The starting design is a helical minibinder of 91 residues, and its target is a SpoOB alpha-helical domain-containing protein from Bacillota.

Target sequence: MEKHEVCEEIVTLLKKQRHDFVNHLQVIHAMLQMGRGEKALLYIEELAKDPGLVSDAIKAYEEQCGCLHKG

Starting binder sequence: SDDDDEEVIKIARDIIYEFIIAFRLGEDDLGKILEIIKKAKNKVKKNKILSIIVKKVFKLIFKQIKVQIKIGGDDGEEELEEVEKIIEELQ

Predicted complex (target, then binder):
């Protein structure tokens, strides 16, 4: 069950990461909607510097990829 | 020049809205994501200022779909390669 739970946790992390990504896009959209291109660009640059959630999902998958990684 | 900046912001806003719709209401359709990028590429190539904002967004989108393909087991590697190529063309 440990391998199954790890795979399920990775799936849950992916769903959370996808929702968080969409929320980031909504923030950028709102800034552009207000005509604040400068703020939007700064926000985008911060996301690019440390997209931690994306890296966390990939890292967790690689560390626990024994679930399905067949090479 | 001010009018050009406002138009750039509007185009970037509209492109990002299309991505929001594709990710939220779609079912992670990589074909739709690629379609948005291809359409936006043509507008971005005509305007260097627009490319600064949109190219950075494309890189974020690329990272997002790469995770979905790599971990989710999707068969979207051809689409991912095409997105990467478009990003390189905008350099």
């Amino acid at each position: 069950m440990e391998k199954h739970e790890v795979c399920e946790e990775i799936v849950t992390l992916l769903k959370k990461q996808r929702h968080d990504f969409v929320n980031h896009l909504q923030v950028i959209h709102a800034m552009l909607q207000m005509g604040r291109g400068e703020k939007a660009l700064l926000y985008i640059e911060e996301l690019a510097k440390d997209p931690g959630l994306v890296s966390d999902a990939i890292k967790a998958y690689e560390e626990q990829c024994g679930c399905l990684h067949k090479g | 020049s001010d009018d050009d900046d406002e138009e750039v912001i509007k185009i970037a806003r509209d492109i990002i809205y299309e991505f929001i719709i594709a990710f939220r209401l779609g079912e992670d359709d990589l074909g739709k994501i690629l379609e948005i990028i291809k359409k936006a590429k043509n507008k971005v190539k005509k305007n260097k200022i627009l490319s600064i904002i949109v190219k950075k967004v494309f890189k974020l989108i690329f990272k997002q779909i790469k995770v979905q393909i790599k971990i989710g087991g999707d068969d979207g590697e051809e689409e991912l390669e095409e997105v990467e190529k478009i990003i390189e063309e905008l350099q």

The binder lays its first and third helices against a helical, largely hydrophobic face of the target. From helix 1, I9, R13, I16, Y17, I20, F23 and R24 cover the target between R18 and G37. From helix 3, I52, K56, V57 and L60 meet the target's L41 to A48, while I61, Q64, V67 and I71 continue past its F21 toward I58 and Y61.

All structures here are computed rather than measured, as is every judgment that binding rises, falls or holds. Each mutant is built on and compared with the baseline, the best design up to that point.

The first mutant, K56H, replaces a helix 3 lysine that lies against the target's L41, I44 and E45. Predicted binding worsens. Histidine reaches the same residues, but the binder's I16 loses the target's H29, and its V57 loses the target's I44. Lysine probably fits better because its flexible chain can cover hydrophobic surface while bringing a positive charge near the glutamate.

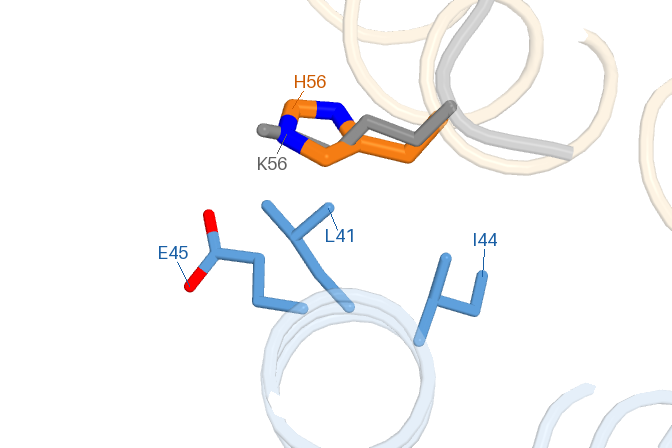
K56H beside the target's L41, I44 and E45, with the old side chain gray, the new one orange and target residues blue. Dashes in these pictures mark polar contacts in a single prediction; some don't hold up in repeat predictions, and the text doesn't count them.

A12S alters a helix 1 alanine that only grazes the target's L32. The substitution has no appreciable effect on predicted binding. Serine grazes the same leucine, suggesting that this marginal position has room for a small polar group.

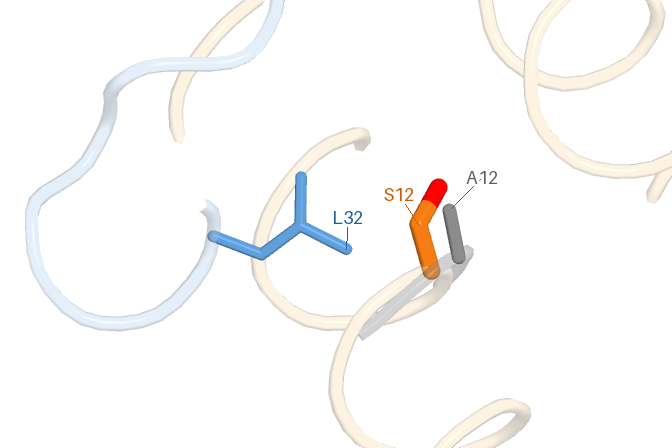
A12S next to the target's L32.

I9R/V67T changes both ends of the interface: I9 touches the target's L32 and G37, and V67 its V54 and I58. After these substitutions, the binder is expected to bind about as before. Arginine keeps the target's L32 and trades G37 for G35, while threonine keeps only V54. The binder's I16, I52 and V57 also give up contacts. Both new side chains retain some nonpolar surface, which may suffice near the edges.

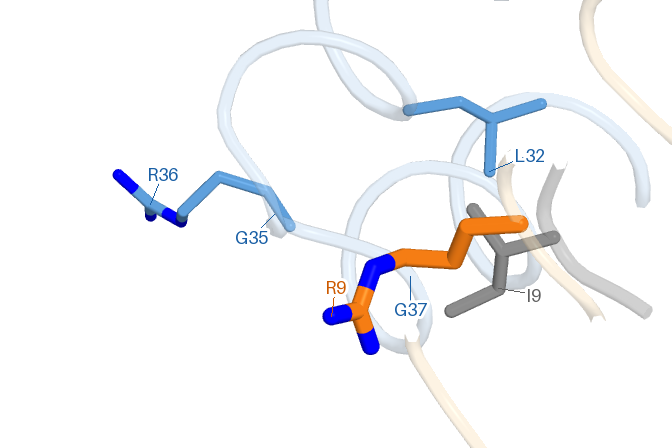
I9R with the target's L32, G35, R36 and G37.

Y17R/F23E replaces two aromatic residues in helix 1. Y17 rests on the target's H29, and F23 lies against its F21 and V22, with a backbone hydrogen bond to its R18. The predicted outlook for binding is strongly negative. The mutant cannot be placed reliably on the target, so its contacts are unknown. A charge facing that hydrophobic patch is a plausible cause, but either substitution could be responsible.

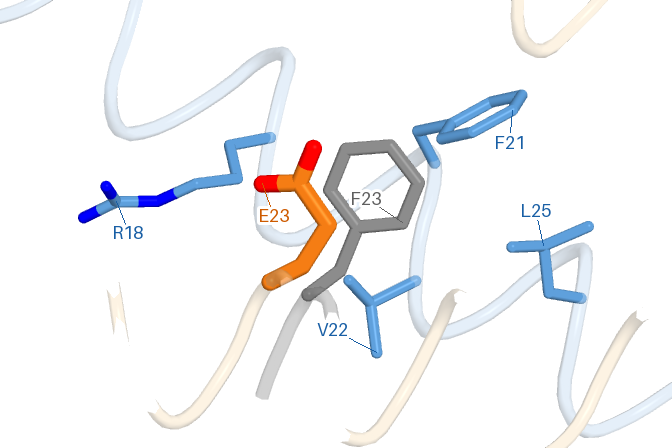
F23E with the target's R18, F21, V22 and L25.

In L25A/Q64V, the binder's L25 has no lasting contact with the target, whereas Q64 hydrogen-bonds to the target's Q17 and leans on its F21. The result is predicted to be a tighter binder, and it becomes the baseline. Alanine stays out of the interface, and valine touches the target's Q17, F21 and L53. The binder's F23 gains side-chain contact with the target's R18, and its K63 reaches the target's V54. Closer hydrophobic packing may outweigh the lost hydrogen bond, although neither substitution is tested alone.

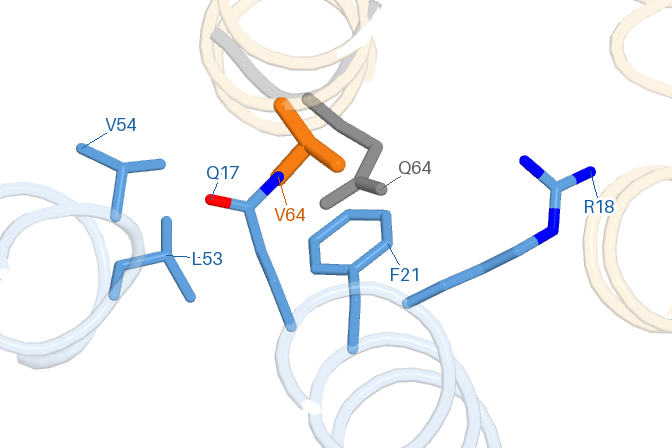
Q64V among the target's Q17, R18, F21, L53 and V54.

I53S concerns a helix 3 isoleucine in only faint contact with the target's L32, G37 and I44. Computed binding worsens sharply. Serine brushes the target's L41 and I44, and the binder's F23 loses its backbone hydrogen bond to the target's R18. Such light contacts hardly explain the size of the effect. The isoleucine may support the binder's own fold or fill space that a small polar residue leaves empty.

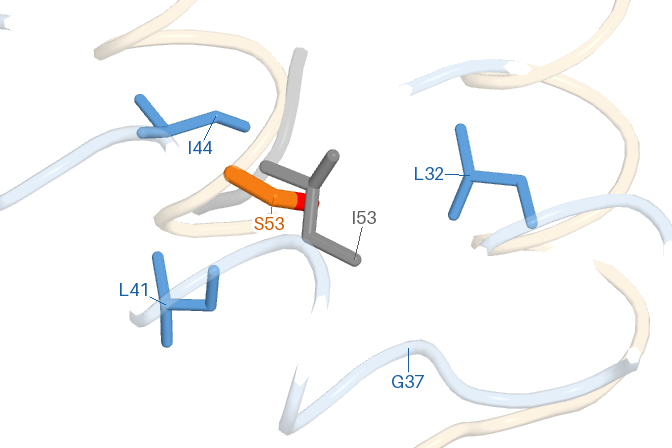
I53S near the target's L32, G37, L41 and I44.

I52W/L60M alters two more residues of helix 3. I52 touches the target's L41, and L60 sits among its F21, I44, L47 and A48. The pair greatly weakens predicted binding. Methionine keeps the leucine's partners, tryptophan adds the target's E45, and the binder's I53 picks up the target's L41. However, the binder's K56 loses both L41 and E45, and its R24 loses the target's V22. The large ring may crowd out the lysine, though methionine could also be a poorer fit.

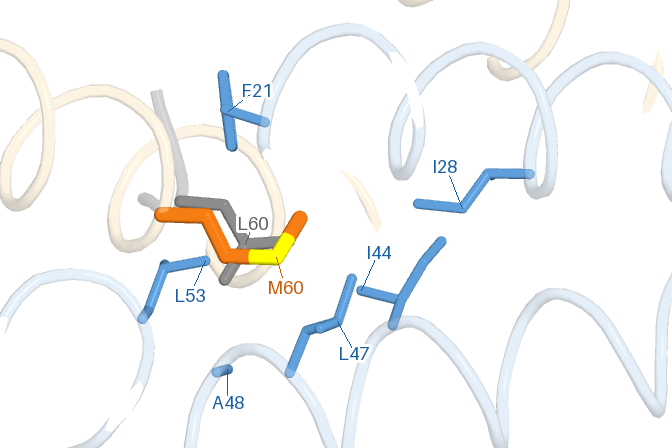
L60M surrounded by the target's F21, I28, I44, L47, A48 and L53.

A22V enlarges a helix 1 residue that makes no consistent contact with the target. With this substitution, the binder is predicted to bind about as tightly as before. Valine just reaches the target's R18, while the binder's F23 slips off the target's V22. Both shifts appear to be minor.

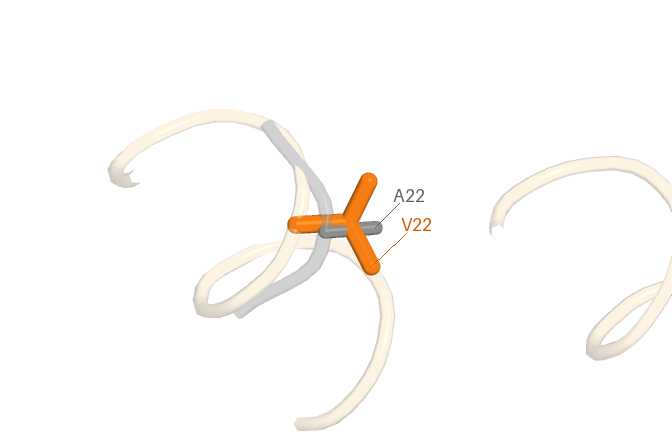
A22V, with no target residue close enough to be drawn.

L60Q/I71W changes the leucine set among the target's F21, I44, L47 and A48, together with an isoleucine touching its L14, I58 and Y61. The computed binding outlook is negative. Glutamine loses the target's I44, and tryptophan keeps L14 but exchanges I58 and Y61 for E62. The binder's K63 and V67 lose the target's V54 and I58, respectively. A polar amide in a hydrophobic pocket and an oversized ring at the helix end could each contribute.

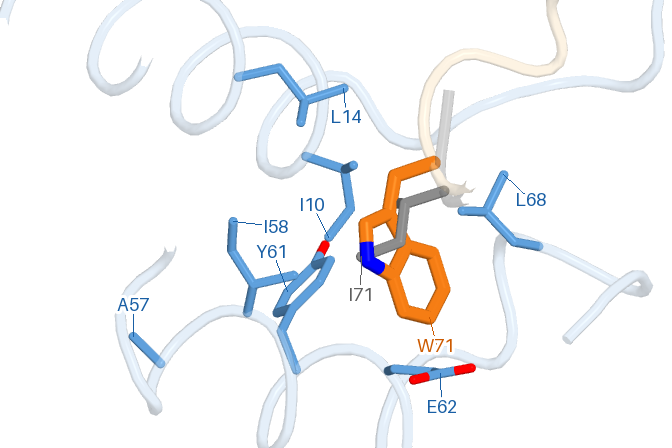
I71W with target residues including L14, I58, Y61 and E62.

D74A removes a negative charge from a binder loop position that does not engage the target. The mutant is predicted to bind about as well as the baseline. Alanine forms no stable contact either, so this charge seems to matter little.

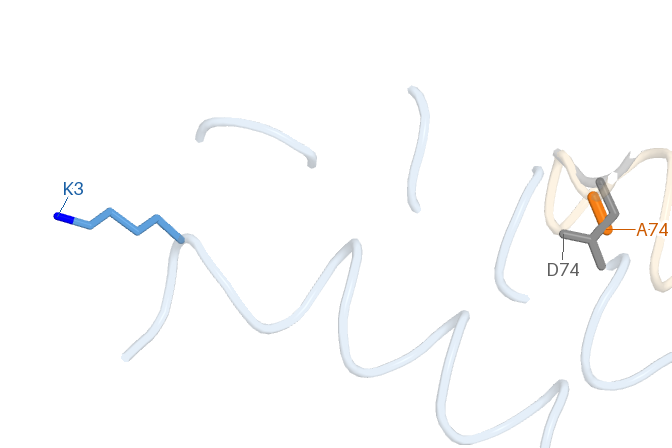
D74A and the target's K3.

Q68E changes a helix 3 glutamine that touches the target's L14 and hydrogen-bonds to its backbone. Predicted binding improves, and the substitution joins L25A/Q64V in the baseline. Glutamate leaves the leucine and forms a salt bridge with the target's R18. Since the two side chains are nearly the same size, the benefit most likely comes from pairing opposite charges.

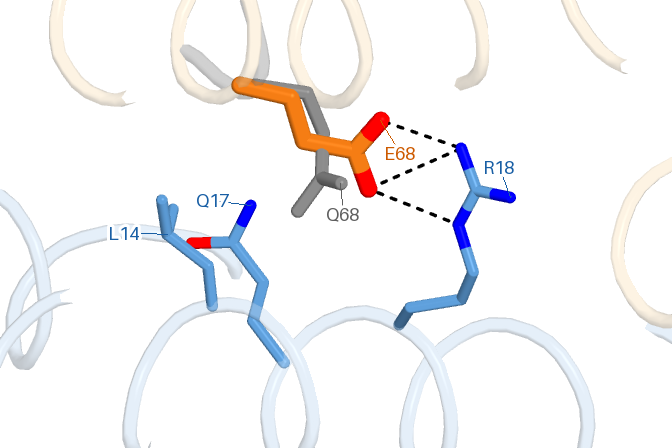
Q68E with the target's L14, Q17 and R18.

I49L swaps isomers at a helix 3 position that stays clear of the target. The substitution leaves predicted binding essentially unchanged. Leucine also stays clear, and presumably serves the binder much as isoleucine does.

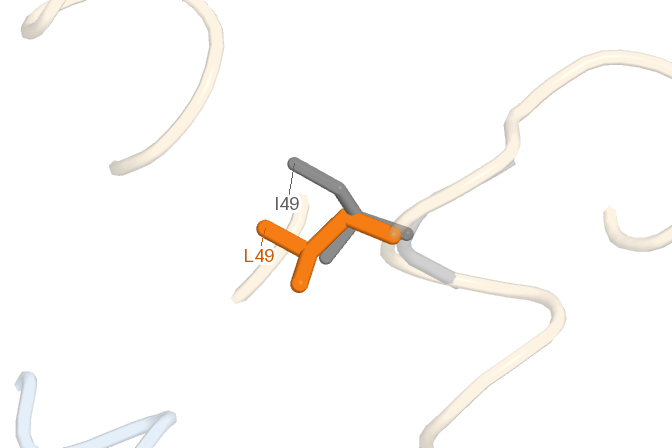
I49L, with no target residue near enough to show.

Y17S/L50Y replaces the tyrosine resting on the target's H29 and a helix 3 leucine with no regular target partner. After these substitutions, the binder is predicted to bind more loosely. Serine hydrogen-bonds to the histidine, and the new tyrosine touches the target's L32 and G37, bonding to the glycine's backbone. The binder's I49 and I53 gain contacts too, but its I9 loses the target's L32 and G35, and its I16 loses I28. The added ring may displace helix 1, or serine may cover the histidine too poorly. Either way, new contacts need not mean a better interface.

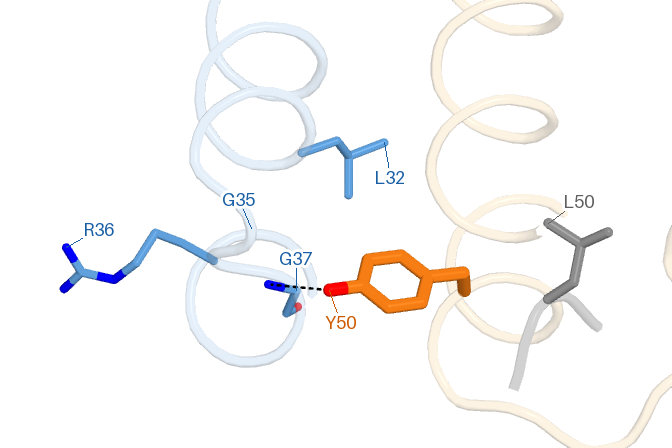
L50Y beside the target's L32, G35, R36 and G37.

R24Q/I49L combines the earlier isomer swap with replacement of a helix 1 arginine, which in this baseline touches the target's V22. The modelled binding outlook is neutral. Glutamine keeps that contact and leucine again makes none, suggesting that the positive charge at binder position 24 is dispensable.

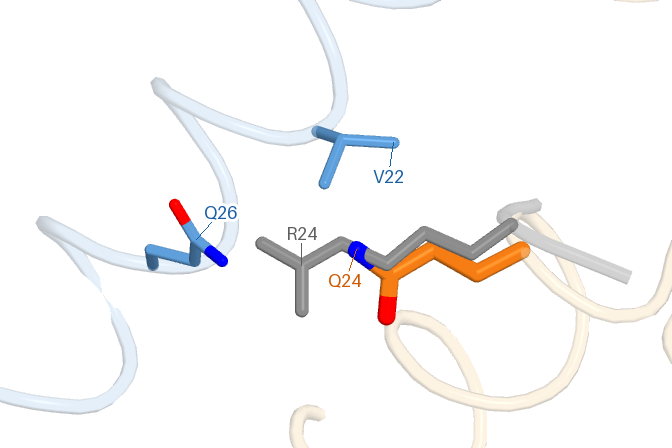
R24Q with the target's V22 and Q26.

I20V/F23H alters the center of the helix 1 contact surface. I20 touches the target's L25, Q26 and H29, while F23 covers its R18, F21, V22 and L25 and makes the backbone hydrogen bond to R18. The result is expected to be a looser binder than the baseline. Valine trades the target's H29 for V22, and histidine retains only V22. The binder's D28 now pairs with the target's R18, but its I9, I16 and R24 lose contacts. Reduced hydrophobic coverage is the likely cost, with the share of each substitution unresolved.

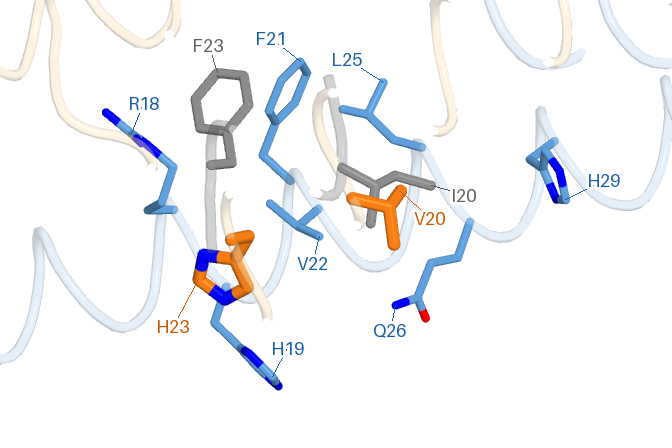
F23H and I20V with target residues including R18, F21, V22, L25, Q26 and H29.

G26E adds a side chain at a binder loop position without a settled contact to the target. Predicted binding holds. Glutamate finds no partner, so nearby negative charge apparently brings little unless it reaches a complementary group.

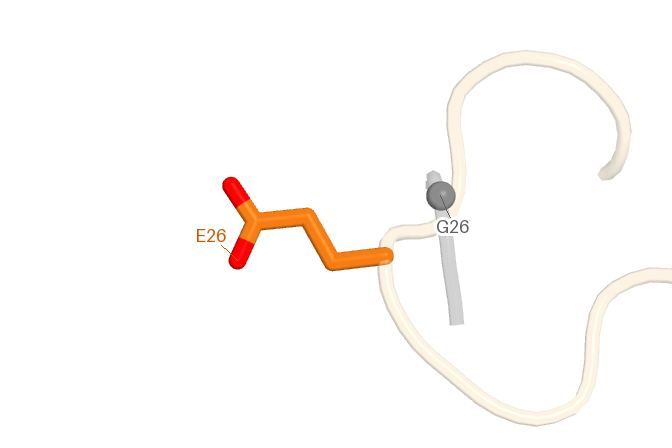
G26E, with no target residue within drawing range.

D28I replaces an aspartate in the same loop, which has no persistent target contact in the baseline. The substitution severely weakens predicted binding. Isoleucine only skims the target's R18, yet that arginine loses both its salt bridge with the binder's D29 and its backbone hydrogen bond with F23. The binder's V64 also loses the target's L53, although I53 gains the target's L41. The aspartate may shape the loop or help keep the arginine's surroundings acidic.

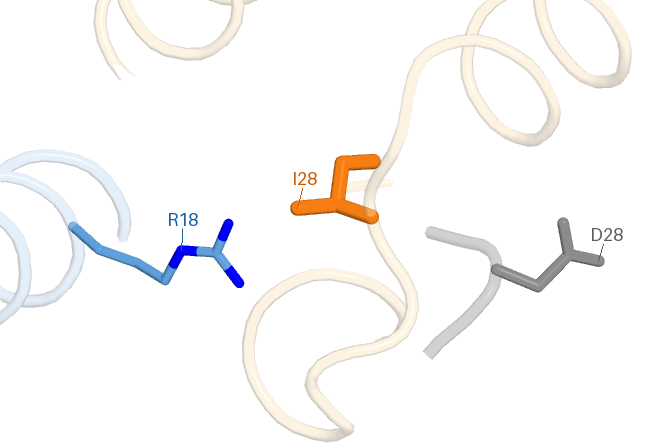
D28I near the target's R18, with the old binder laid onto the new pose.

The best design overall is L25A/Q64V/Q68E. It is predicted to bind far better than the starting design, and its interface is modelled with confidence.

Final binder sequence: SDDDDEEVIKIARDIIYEFIIAFRAGEDDLGKILEIIKKAKNKVKKNKILSIIVKKVFKLIFKVIKVEIKIGGDDGEEELEEVEKIIEELQ

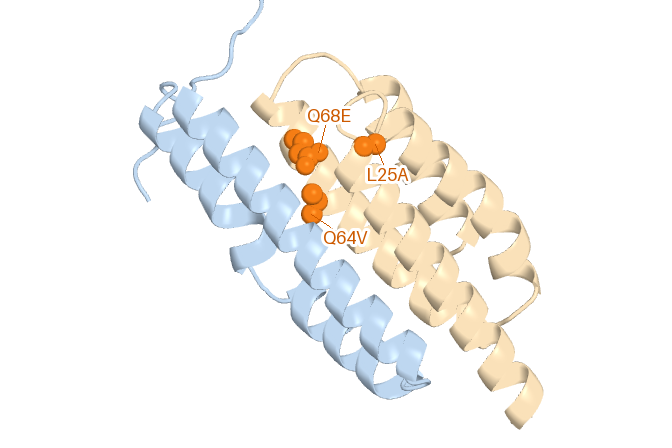
The final complex, with the target pale blue, the binder pale orange and side chains that differ from the start as orange spheres.

Against this target, the predictions favor a hydrophobic center bordered by well-placed charges. Binder helix 1 covers the target's F21, V22, L25, I28 and H29 with aliphatic I16 and I20 and aromatic Y17 and F23. Helix 3 supplies L60 for the pocket formed by the target's F21, I44, L47 and A48, a compact V64 beside its F21 and L53, and I71 against its I58 and Y61. Much of this evidence comes from paired substitutions, so individual preferences remain tentative.

Single substitutions give firmer guidance. The models favor glutamate at binder position 68, which joins D29 in pairing with the target's R18, and lysine at 56, which forms a salt bridge with the target's E45 in the final design. They also favor keeping the binder's I53 and D28 despite their scant direct contact. Binder positions 9, 12, 22, 24, 26, 49, 67 and 74 tolerate the substitutions tried. The predictions argue against polar or charged replacements in the hydrophobic center, bulky rings at binder positions 50, 52 and 71, and changes that disturb the acidic residues around the target's R18.